Client: The target is a bacterial PilZ domain-containing protein, possibly just one domain of it: MELFRLGQEIKILAELDGQVHEFDTKIHSIDADEISVYAFYKGQDLPCEPGFDVEILFTMPDAYYSIRSTVLRTESDADHLVVLKGVQDRINRQQRRRFFRVATRLRIAFAFLGFEEGKKQKIVRSTFTKNISGGGLYFYFEEPLRLGEVLPIELFLPDEEQPIEAKGRIVRKDNVTKPDVMLNAYGINFEKISESDRTKLISFLNRLQSRVKQS

The starting binder is a nanobody: DVQLVESGGGLVQPGGSLRLSCAYSGSTEDIYQVDWYRQAPGKERELVAGIPLGFAGYADSTNYADSVKGRFTISRDSAKNTVYLQMNSLKPEDTAVYYCNARAPEEYRNKRYWGQGTQVTVSS

A model of the two together, with the target as the first chain:
């Protein structure tokens, strides 16, 4: 299993009662057809019914990976393990280090499924980036978004009338604590963006970096 | 600094119609959502209808309170920086002050702007 290493920390996405939940865990063992992970890790209990579909998320130096898997069984005799199917046929790979990043504040708008007025519904929000590249963006936001979710995104450049349109996967979610507010930090990889729009973005970022260096 | 001005309120008989307007001005380029709220005497302010601005992929993200579905229609005119609420088949329980609310991004959250309100009275 070339993608997985013993002791590697990973995230598991599982849908419970119509809601996607995130769980941190760690690889315990790797077999030709099976991967075992800890059922209990950092105070979290991984749901583990046999036949349950899950998504494994992890980061490698070259890319972000998402793999669909299935719970095969649990083993509770020693370490309380969940055994997952070791499969290659549902790997989503998002290339990571192809683009330089620029710290800049640009407006974005995005949509997600969330709760508003006591109902689960489609929600539109807008905020500003902390940094951006031709391949993705990073922003703080107080509302929860789900790791692995693919969002429609519009990015607004000051020199363009039409926004850059993309579909971006949340590949990083961190907590940021400030004295009077709790925030999330989200890293997004663009999964779908036209090459024309990517070129416009990269050109803008190049001009922005050149201006900073000259000042 | 966004300013919102509501207009179009008034006195109308049950079954009648009114069209409210919310004109927004100032630093408006970042406004991404406009909502109508209402507050009847002795009641809490409640959402009536909402419409996103400038996010073309979510046209079906307009929403309505259950009590007004099928009777009220929210719409916008981007060229005039105006959002409308067409209110048909009005009932006495629709009597309220109607407020426009705009959302704009702030660093980590929404910034909200409110208008002064316009009175709608449905009475025979």

Where does it sit?

Consultant: Mostly on the target's strands. Binder CDR2 covers a largely nonpolar patch of target A109, A111, V124 and P152. CDR1 meets target R107 and V124 to S126, while CDR3 reaches target F128, Y140 and E142. Numbering is sequential along each chain. Every structure and outcome here is computed; none of these binders has been made or assayed.

Client: Each round edits the parent, the best binder so far. What does R103Y+E107W do?

Consultant: Predicted binding is much weaker. In the parent's CDR3, R103 forms a salt bridge with target E116, and E107 grazes target T127, F128 and K130. Both charges give way to aromatic rings, and the model cannot place the variant reliably. Either edit could be responsible.

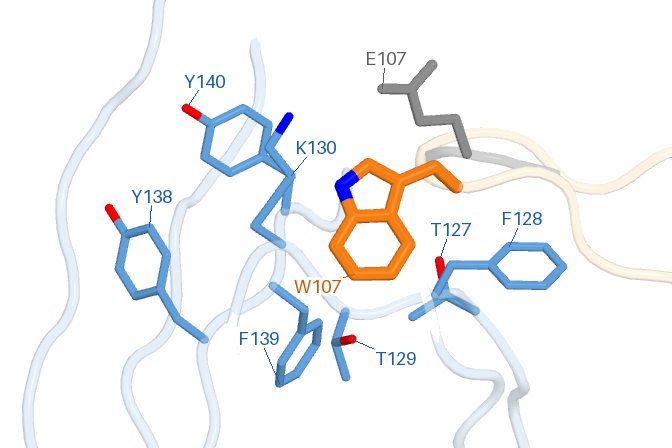
E107W overlaid on the parent's pose near target T127, F128 and K130, with the old side chain gray, the new one orange and target residues blue. Dashes in these pictures mark polar contacts in a single prediction; the description keeps to bonds found in a majority of the models.

Client: And E107R+N110D?

Consultant: That is predicted to weaken binding sharply, leaving no dependable pose. Binder N110 only brushes target R125 and E143. The new charges might clash with target K130 at binder position 107 or target E143 at position 110, but that is inference.

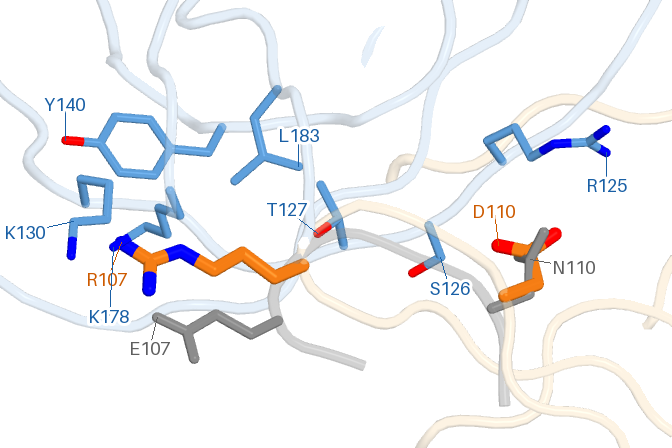
E107R+N110D overlaid on the parent's pose near target R125, T127 and K130.

Client: What about E106M?

Consultant: Predicted binding is essentially unchanged, so the parent stays. This CDR3 residue hydrogen-bonds to target T127 through its backbone, which methionine does equally well. Binder A56 adds a backbone bond to target E154, without evident benefit.

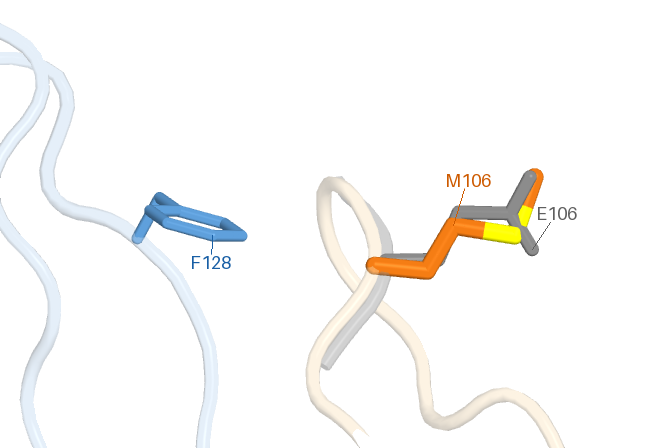
E106M beside target F128.

Client: Next door, P105M?

Consultant: The predicted effect is strongly negative. Binder P105 nestles against target R107, S126, T127 and F128. Proline is compact and restrains the backbone, so it may both fit this spot and shape CDR3. With flexible methionine, the pose becomes uncertain.

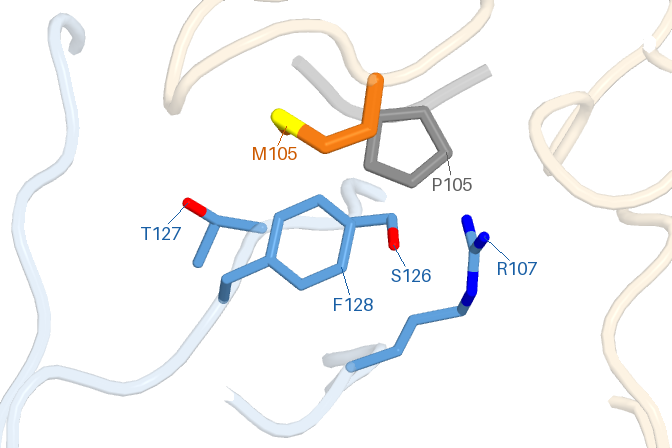
P105M among target R107, S126, T127 and F128.

Client: How does D30Q+P105V fare?

Consultant: It is less likely to bind, by the model, and has no trustworthy pose. Glutamine cannot keep the salt bridge from CDR1's D30 to target R107, and valine, though compact, lacks proline's ring. Their separate costs are unknown.

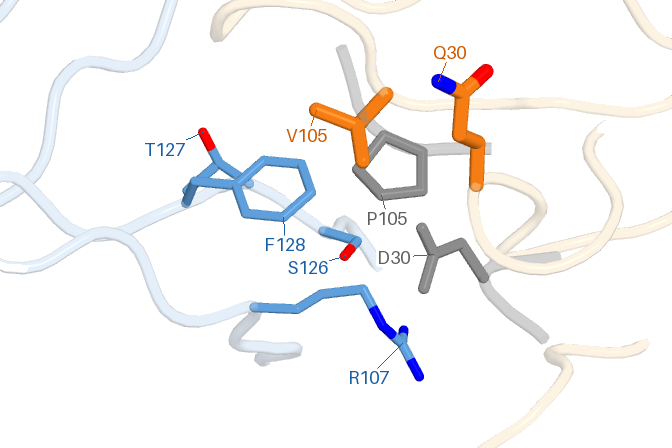
D30Q+P105V near target R107, S126 and F128.

Client: What happens with F55A+R103T?

Consultant: The pair is predicted to destabilize the complex greatly. CDR2's F55 lies against target A109, F110, A111, V124, P152 and E154, far more surface than alanine could cover. Threonine also gives up the salt bridge to target E116. With no reliable placement, I cannot apportion the loss.

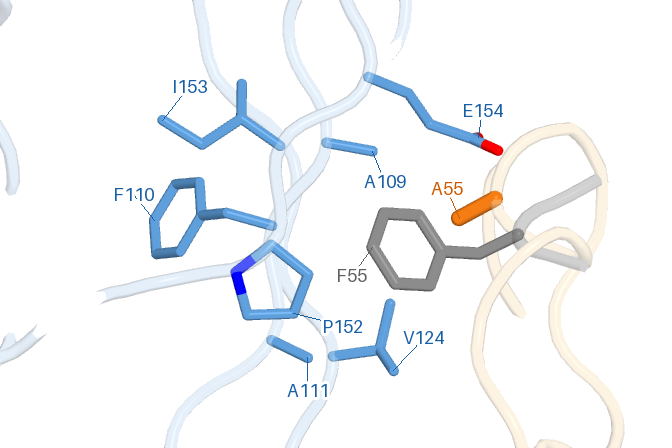
F55A by target A109, A111, V124 and P152.

Client: And R103Y alone?

Consultant: Predicted binding is far weaker, and the pose unresolved. So this edit does harm without E107W. Binder R103 sits near the like-charged target R125, yet its pairing with target E116 seems to outweigh that. The ring's bulk could also matter.

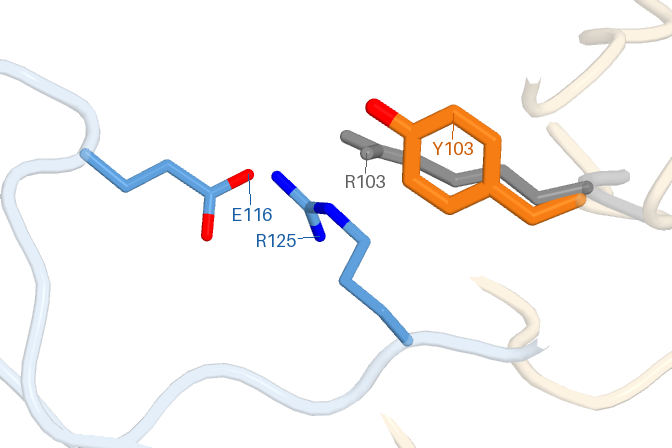
R103Y near target E116 and R125.

Client: What about Y32N+E107I?

Consultant: By the model, it is much less likely to bind. CDR1's Y32 rests on target V124, R125 and S126; asparagine offers less nonpolar surface, while isoleucine removes the binder's acid near target K130. No credible pose emerges to separate those effects.

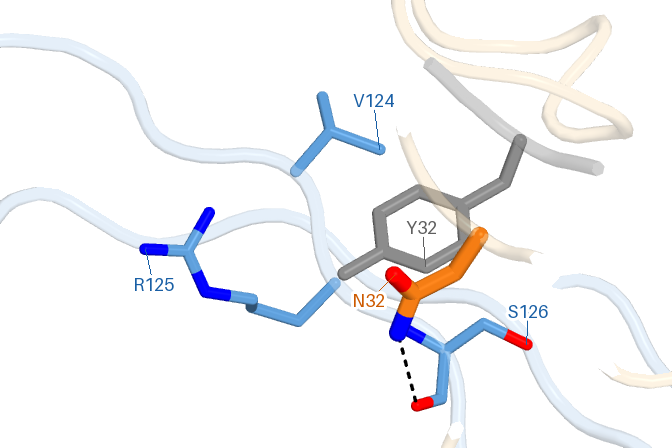
Y32N beside target V124, R125 and S126.

Client: And Y32I?

Consultant: Predicted binding is stronger, and this becomes the parent. Isoleucine keeps target V124 and S126 but lets go of R125. Meanwhile binder P52 reaches target V124, binder A56 bonds through its backbone to target E154, and binder N110 hydrogen-bonds to the backbone of target S126. A smaller nonpolar side chain may let the neighboring loops settle closer.

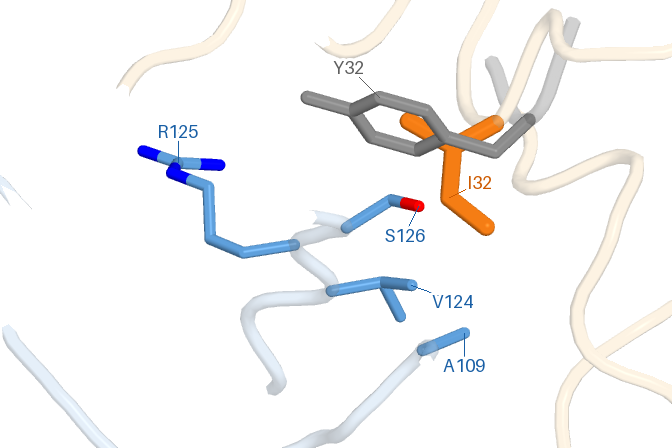
Y32I near target A109, V124, R125 and S126.

Client: From there, R103E+P105S?

Consultant: The predicted effect is negative, and large. Binder position 103 now brings an acid toward acidic target E116, and serine replaces the proline resting on target S126 and F128. Both are plausible causes, but the variant's placement is too uncertain to say.

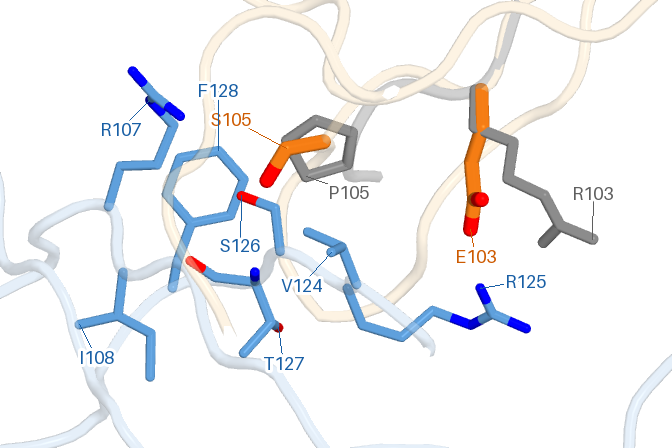
R103E+P105S overlaid on the parent's pose near target R125, S126 and F128.

Client: What does G54V do?

Consultant: It is predicted to strengthen binding and is carried forward. CDR2's glycine hardly reaches target A109, E154 and F156; valine sits against A109, presumably filling spare room. Binder F55 gains contact with target I153 and a backbone bond to target E154, and binder R103 leans on target R125. In exchange, binder A56 loses its bond, P52 leaves target V124, and D30 lies less snugly against target R107.

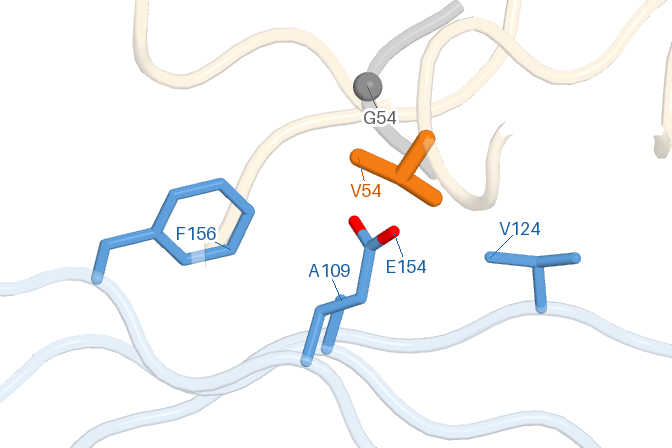
G54V near target A109, V124, E154 and F156.

Client: And E29R+F55I?

Consultant: Together they are predicted to stabilize the complex, so both enter the parent. Binder I55 retains phenylalanine's contacts, including the backbone bond to target E154. Binder P52 and V54 now touch target V124 and A56 regains its bond, while R103 eases off target R125. In CDR1, R29 keeps its backbone bond to target R107 despite bringing a like charge close. Better CDR2 seating could explain the gain, but neither edit is isolated.

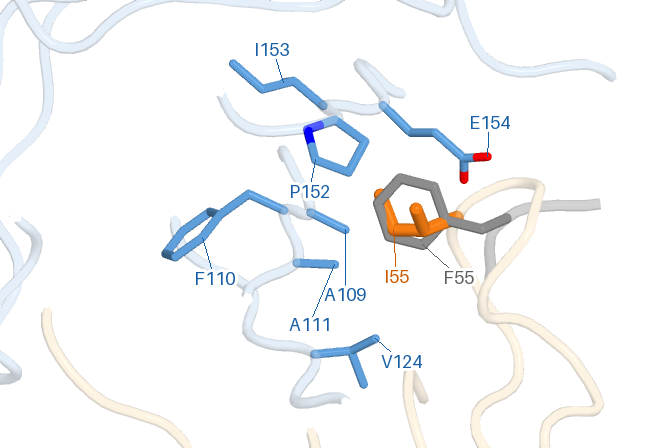
F55I among target A109, A111, P152 and E154.

Client: How about A56N?

Consultant: Predicted binding is much weaker, with no convincing pose. Binder A56 bonds to target E154 through its backbone, which asparagine could also do, so that contact doesn't explain it. Perhaps the loop cannot accommodate a larger polar group.

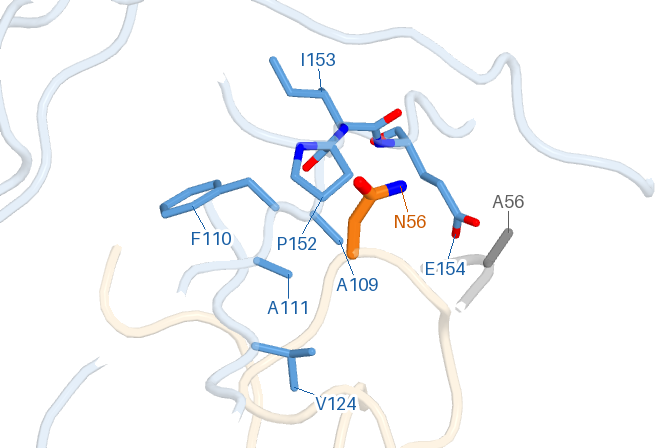
A56N overlaid on the parent's pose near target P152, I153 and E154.

Client: And V54A?

Consultant: That is predicted to weaken binding. Valine presses against target A109 and V124, whereas alanine only skims them. Binder R103 returns to target R125, but P52 leaves target V124 and G57 loses its backbone bond to target K122. Like glycine, alanine seems too small.

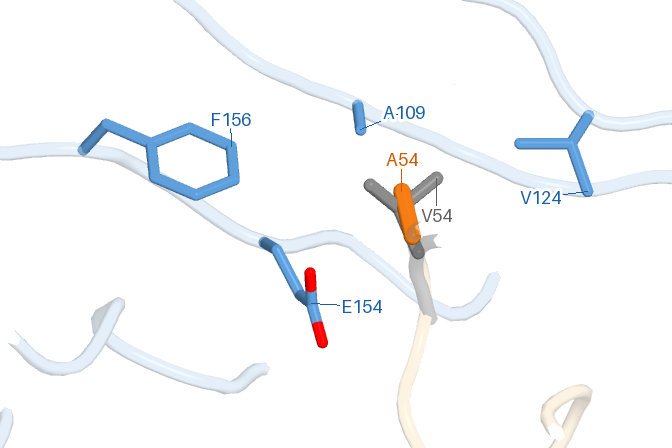
V54A near target A109, V124 and E154.

Client: What about D30E+R103M?

Consultant: The predicted effect is about neutral, and the parent stays. Binder E30 touches target R107 without the salt bridge, M103 just grazes target V124 and R125, and G57 loses its bond to target K122. However, binder R112 takes over the salt bridge to target E116. That may compensate, suggesting E116 needs a partner that does not have to be R103.

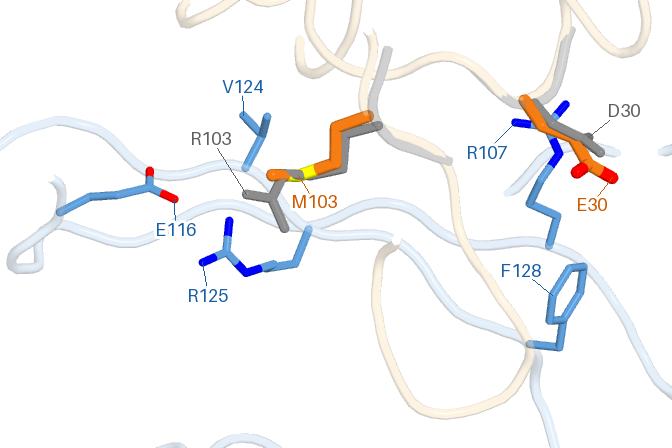
D30E+R103M near target R107, E116 and R125.

Client: And I32F?

Consultant: This variant is less likely to bind, by the model, and is set aside. Phenylalanine touches the same target V124, R125 and S126 as the parent's isoleucine, but CDR2's contacts shift. Binder V54 trades target V124 for F156, I55 loses target A111, and G57 loses target K122, though D30 sits more snugly on target R107. A ring here, as with tyrosine, may crowd CDR2.

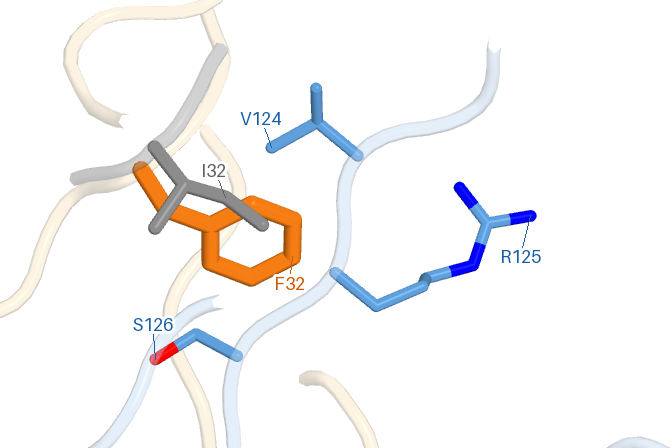
I32F beside target V124, R125 and S126.

Client: Which design is best overall?

Consultant: The one carrying E29R+Y32I+G54V+F55I, with a confidently modelled interface and much stronger predicted binding than the start: DVQLVESGGGLVQPGGSLRLSCAYSGSTRDIIQVDWYRQAPGKERELVAGIPLVIAGYADSTNYADSVKGRFTISRDSAKNTVYLQMNSLKPEDTAVYYCNARAPEEYRNKRYWGQGTQVTVSS

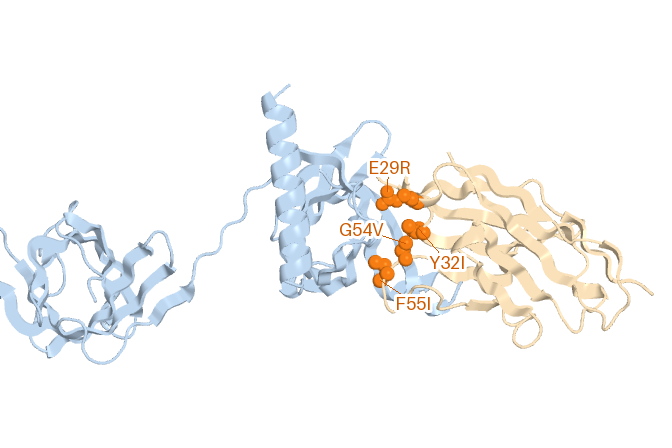
The final complex, with the target pale blue, the binder pale orange and the side chains that differ from the start as orange spheres.

Client: So what does this target want?

Consultant: The predictions favor branched nonpolar side chains at binder positions 32 and 54, against target V124 and A109. Position 55 suits a sizable hydrophobe over target A111 and P152, with the backbones of 55 and 56 bonding to target E154. In CDR3, they favor proline at 105 and a positive partner for target E116, while 106 tolerates methionine.

The best design also pairs binder D30 with target R107, E107 with target R105, and R109 with target E142, and lays Y108 against target Y140 and L183, though no single edit tests these.

The predictions argue against rings at binder position 32, glycine or alanine at 54, asparagine at 56, tyrosine at 103 and replacing P105. Changing binder E107 also looks risky, but that evidence comes only from paired edits.